Student: How does a binder grip a site where a strand's polar backbone runs beside a partly hydrophobic helix? The target is a thiamine-binding protein domain-containing protein from Actinomycetota, possibly just one domain of it.

Its sequence is: MITAEFTVEPFIEGSPGPHVKAAVQIAENAGLTVEIGPFGSSITGDESVILPLISLMLSAAVENGATRISLQVNQV

The starting minibinder, of 91 residues, is: STMKVDIDFDGILTIELYDKNGNLKWRFRDSMRYLRSMFSSISEEEEFDVLKEEAQEMRSKGATDSDIKVFFEVMLPFVRVPMSELLKILN

Predicted structure:
């Protein structure tokens, strides 16, 4: 089990921007639940599911206007 | 262990490995422009060797296979070597 916490800029007040939505959609399509909070988003699950999504989520965020991306991956 | 990845507005990529006590054990930092230029100028075999050497350094600093996989996933957009080949480094 691992936890991946990510934030994507720019922050858009009032709703997630397209860059956040794109990254979240990839995780949800893989069957993960994304917890969206005021300091970023997180997913927790099996590493065999989460790790392959990292490059896809980063690419999708950049393609949809992200200017800064932070990711933290914690192992249990 | 914890892996942290940051891409800032200037295009600087920073990847860091922290042990369970929060001590920084390993850091990779470079501009994405330099990385794209450097990897495009070398062969696919040379790309593999560069990443293999960095993974070996990460292991010497206490990285798990999971930590190294994070590094590979972050570097994947810069290289032509597929993830399936990179994962062979972990055997």

Tutor: It has to replace hydrogen bonds to water while covering nonpolar surface. Here the binder's first strand pairs with the backbone of target Ile69, Leu71 and Val73, and its third helix lies against the target helix. The structures are computed, so every effect on binding is a prediction rather than a measurement. Each step makes one mutation in the incumbent, the best design so far.

Student: Step 1 is M3Y. In the binder's first strand, Met3 makes a backbone hydrogen bond with target Val73. What happens?

Tutor: Predicted binding is weaker, so the start remains the incumbent. Tyr3 keeps the backbone bond, but binder Val70 moves from target Ile54 and Val73 to Leu51, and binder Thr64 loses its bond to target Gln75. The bulky ring may displace the neighboring helix.

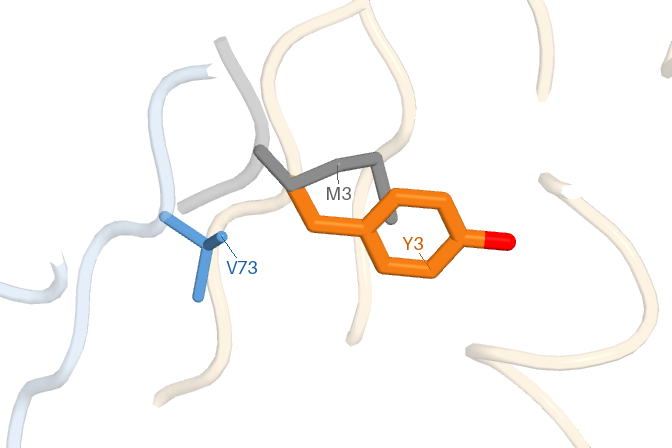
M3Y beside target Val73, with the old side chain gray, the new one orange and target residues blue. Only one of the repeated predictions is pictured each time, with dashes for its possible hydrogen bonds; the text counts only contacts that most of the models share.

Student: In the binder's third helix, Glu73 rests against target Leu51, Pro52 and Ile54 and hydrogen-bonds to Ser55. What about E73D?

Tutor: It is expected to reduce affinity, and Glu73 stays. Asp73 retains only the Leu51 contact. The charge is the same, so the shorter reach is the likely cause.

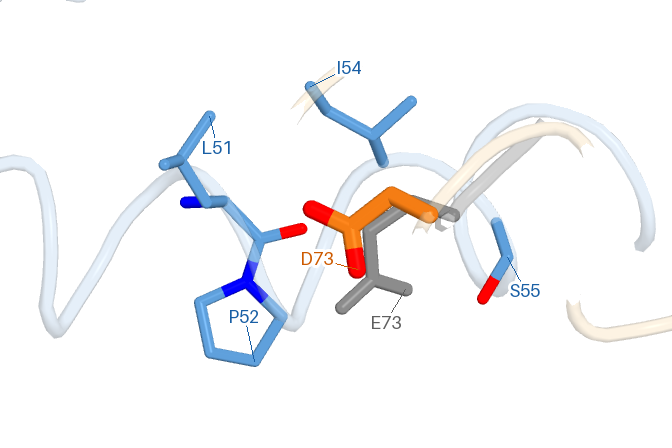
E73D with target Leu51, Pro52, Ile54 and Ser55.

Student: And E73Q, starting from those same contacts?

Tutor: That is predicted to be neutral and is not adopted. Gln73 still meets target Leu51 and Pro52 and bonds to Ser55, though it loses Ile54. Together, the two variants suggest that length matters more than charge here.

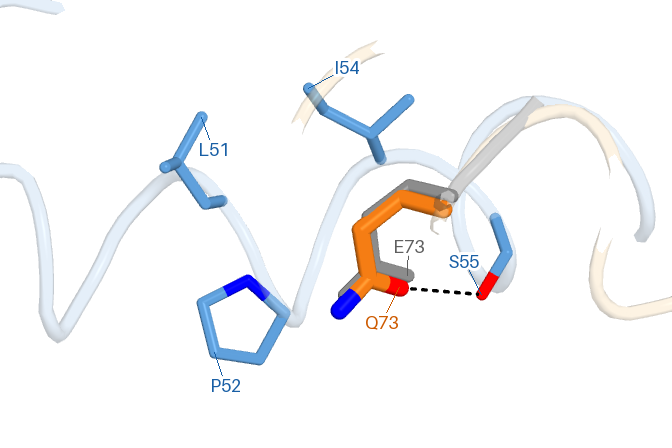
E73Q with target Leu51, Pro52, Ile54 and Ser55.

Student: Step 4 is F9N, in a binder loop where Phe9 only grazes target Thr67 and Arg68.

Tutor: It comes out level in the prediction, so Phe9 stays. Asn9 settles against Thr67 and hydrogen-bonds to it, including backbone to backbone. Those bonds may only repay the cost of shedding water.

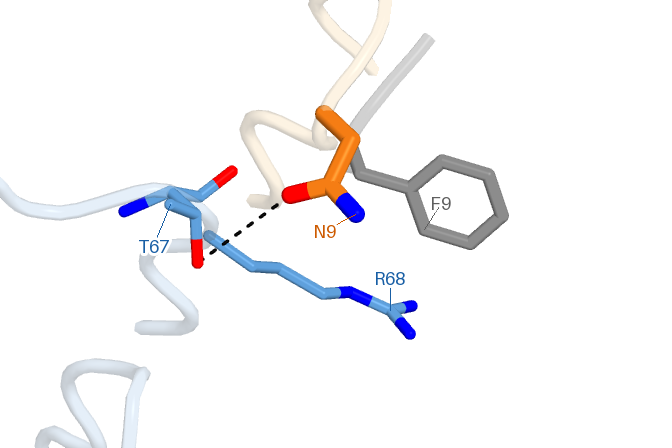
F9N near target Thr67 and Arg68.

Student: What if F9E replaces that loosely touching ring with an acid?

Tutor: Predicted binding is again about the same, and the incumbent stands. Glu9 contacts target Thr67 and pairs with its backbone. This position seems to accept quite different side chains.

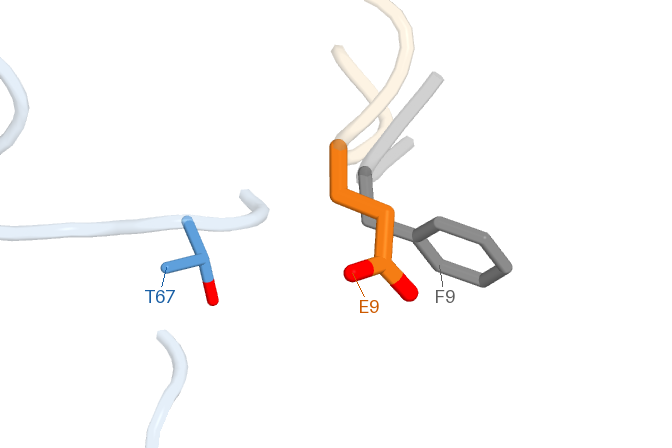
F9E near target Thr67.

Student: In the binder's first strand, Thr2 lies against target Gln72 and hydrogen-bonds to Asn74. How does T2L fare?

Tutor: By the model, it is about as likely to bind, and it is not kept. Leu2 gives up both interactions and leans on Asn74 instead, perhaps an even trade.

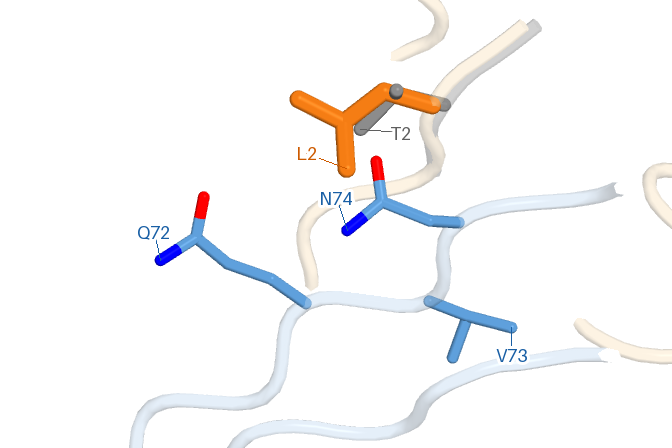
T2L with target Gln72, Val73 and Asn74.

Student: Step 7 is L76I, where Leu76 of the binder's third helix brushes target Ser55.

Tutor: Expected affinity hardly changes, so leucine remains. Ile76 touches Ser55 just as lightly, which probably leaves the shifted branch little to affect.

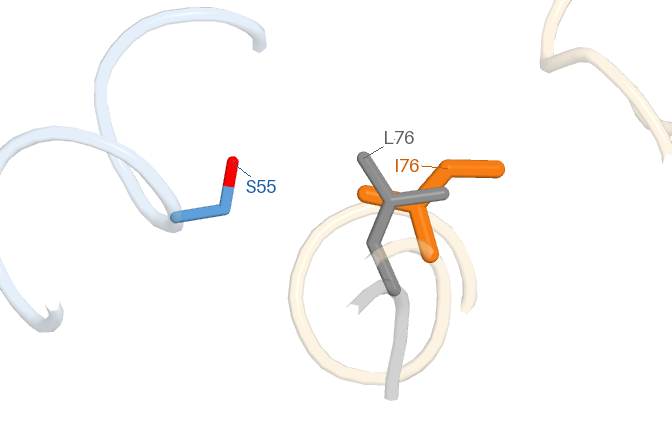
L76I beside target Ser55.

Student: Ser66, in the same binder helix, hydrogen-bonds to target Glu47. What does S66D do?

Tutor: It is predicted to be neutral and is set aside. Asp66 puts a negative charge near Glu47, and binder Lys69 loses its salt bridge to that residue. New packing by Asp66 against target Glu47 and Leu51 may offset the cost.

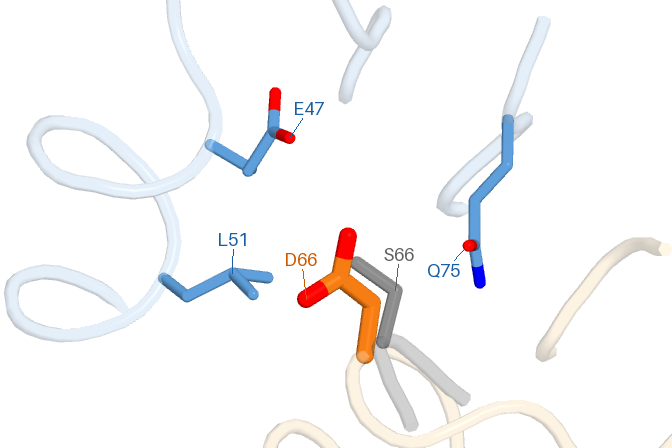
S66D with target Glu47, Leu51 and Gln75.

Student: Step 9 is V5D. Val5, in the binder's first strand, both packs against target Leu71 and pairs with its backbone.

Tutor: It comes out about even in the prediction, and Val5 stays. Yet the binder shifts: Asp5 has no lasting target contact, and binder Thr2 and Met3 let go. Binder Ile12, Leu13 and Thr14 now engage target Ile69. A different strand pairing may be compensating, so this does not show that the original arrangement tolerates a charge.

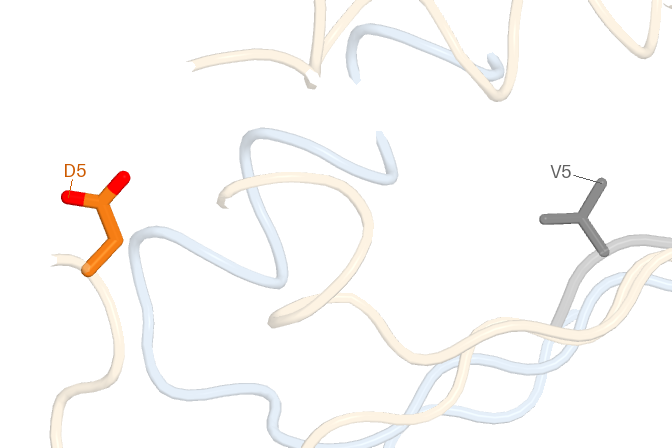
V5D, with the old binder laid onto the new pose and no target residue close enough to draw.

Student: Pro77, in the binder's third helix, makes faint contact with target Ser59. What follows from P77L?

Tutor: Predicted binding is stronger, and this variant becomes the incumbent. Leu77 fits against target Leu58 and Ser59, while binder Ser1 gains a hydrogen bond to target Gln75. Leucine probably covers more hydrophobic surface, and it may steady the helix by supplying the backbone NH that proline lacks.

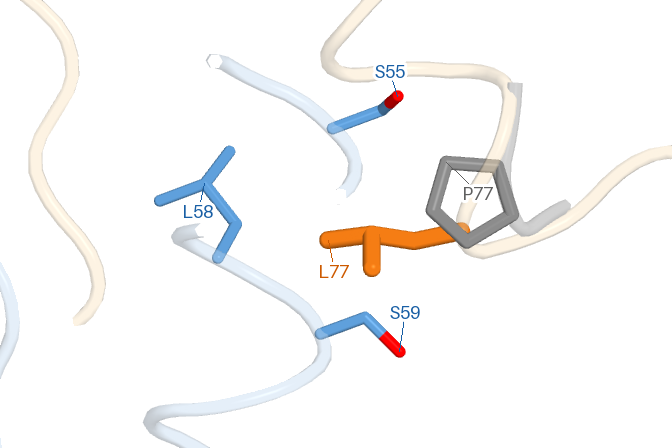
P77L with target Ser55, Leu58 and Ser59.

Student: With Leu77 in place, step 11 is V74W. Val74, on the same helix, sits against target Leu58.

Tutor: By the model, this variant is far less likely to bind, so Val74 stays. No reliable arrangement of the complex emerges, leaving no new contacts to describe. Tryptophan is plausibly too large for the space between the helices.

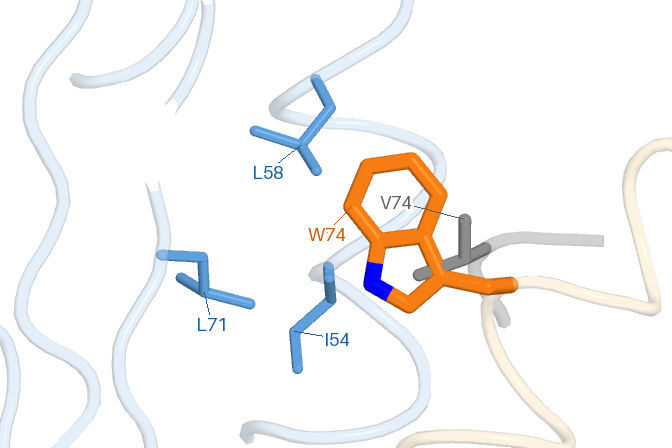
V74W with target Ile54, Leu58 and Leu71.

Student: Asp67, also in the binder's third helix, hydrogen-bonds to target Gln75. How about D67H?

Tutor: It is expected to enhance affinity greatly, and it joins P77L in the incumbent. His67 rests on the target's terminal Val76 and bonds to its backbone. Binder Ser1 and Met3 also engage Val76, and binder Ile7 reaches target Leu58, while several contacts with Gln75 disappear. A largely uncharged ring probably suits this nonpolar residue better than an acid does, helping to secure the target's tail.

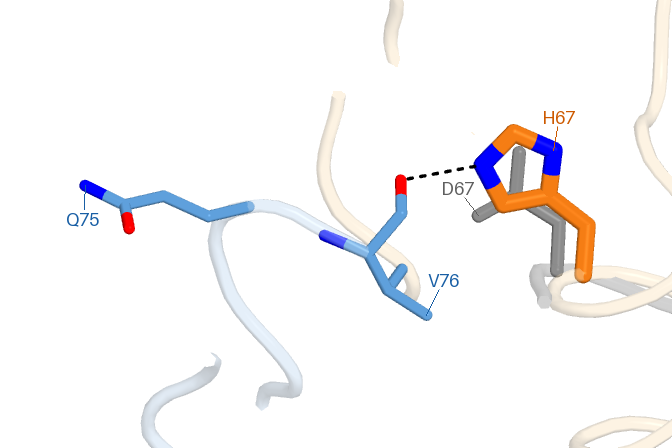
D67H with target Gln75 and Val76.

Student: Binder Met3 now touches target Val76 as well as pairing with Val73. What does M3A give?

Tutor: It is predicted to be strongly deleterious, and methionine is retained. Ala3 keeps the backbone bond but loses Val76. Binder Ile7, Asp8 and Phe9 also lose their packing against target Leu58, Arg68 and Val62, respectively, despite gains at binder Ser66 and Leu77. Methionine may fill a space that alanine leaves empty and that rigid tyrosine, in the starting design, fits poorly.

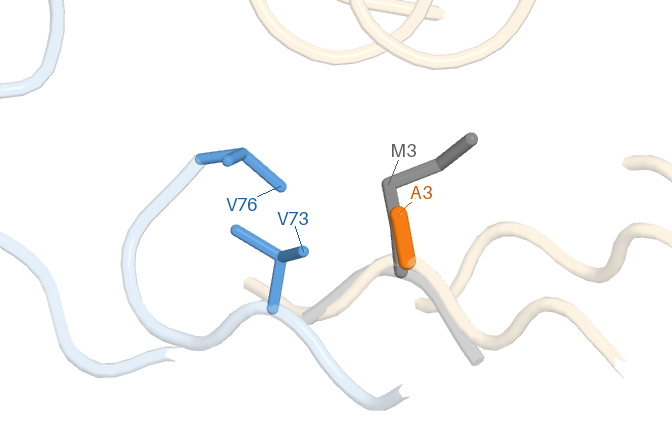
M3A with target Val73 and Val76.

Student: Step 14 is L76S. In the incumbent, binder Leu76 lies against target Ser55.

Tutor: Predicted binding is essentially unchanged, and the mutation is not carried forward. Ser76 only skims Ser55. As with isoleucine, the result suggests that this contact contributes little.

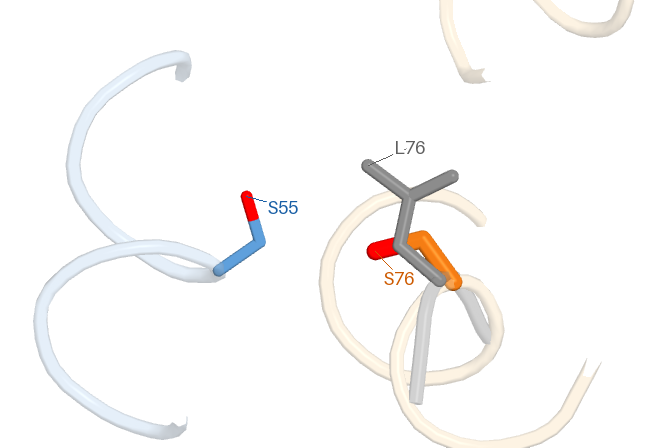
L76S beside target Ser55.

Student: What about K52R, in the binder's second helix, where Lys52 has no persistent contact with the target?

Tutor: It is predicted to be neutral, so Lys52 stays. Arg52 makes no stable contact either, and keeping the charge away from the interface presumably changes little.

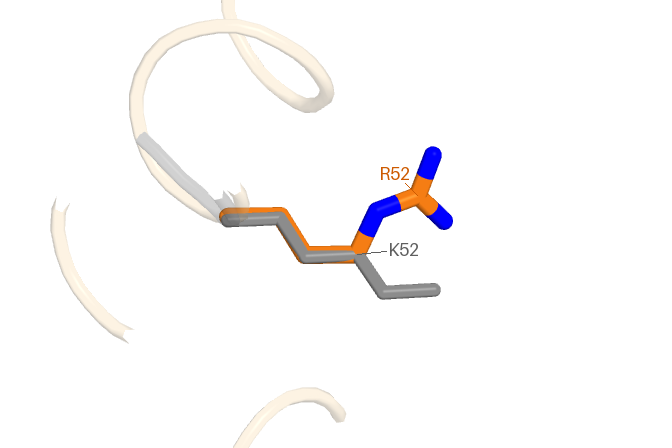
K52R, with no target residue close enough to draw.

Student: Step 16 is V74I. Binder Val74 now touches target Leu58 only lightly.

Tutor: It comes out level in the prediction, and the incumbent holds. Ile74 brushes target Ile54, Leu58 and Leu71, while binder Glu73 loses its packing against target Ser55. There seems to be room for one extra carbon, though not for tryptophan's rings.

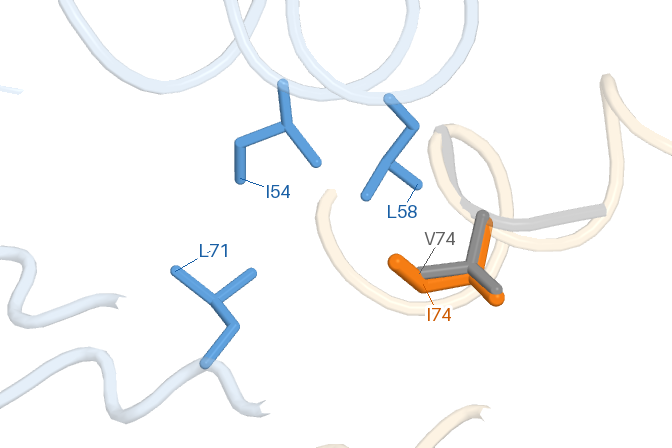
V74I with target Ile54, Leu58 and Leu71.

Student: Which design is best overall?

Tutor: The one carrying P77L and D67H comes out far ahead of the start in the prediction, with a confidently modeled interface.

Its sequence is: STMKVDIDFDGILTIELYDKNGNLKWRFRDSMRYLRSMFSSISEEEEFDVLKEEAQEMRSKGATDSHIKVFFEVMLLFVRVPMSELLKILN

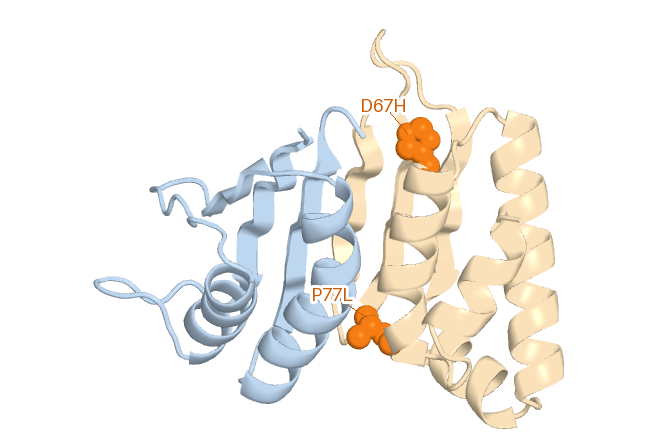
The whole final complex, with the target pale blue, the binder pale orange and the side chains changed by P77L and D67H as orange spheres.

Student: So what does this target want from a binder?

Tutor: The predictions favor a strand and a helix working together. Binder Met3, Val5, Ile7 and Phe9 pair with the backbone of target Val73, Leu71, Ile69 and Thr67. Position 3 does best with flexible, nonpolar methionine, which joins binder His67 in holding target Val76, and valine at position 5 appears to preserve this pairing.

On the binder's helix, they favor leucine at 77 to cover target Leu58, a compact hydrophobic residue at 74, and a long polar one, glutamate or glutamine, at 73 to reach target Ser55. Binder positions 2, 9, 52, 66 and 76 tolerate the substitutions tried. The predictions argue against large aromatic rings at 3 or 74, shortened side chains at 3 or 73, and a return to aspartate at 67 or proline at 77.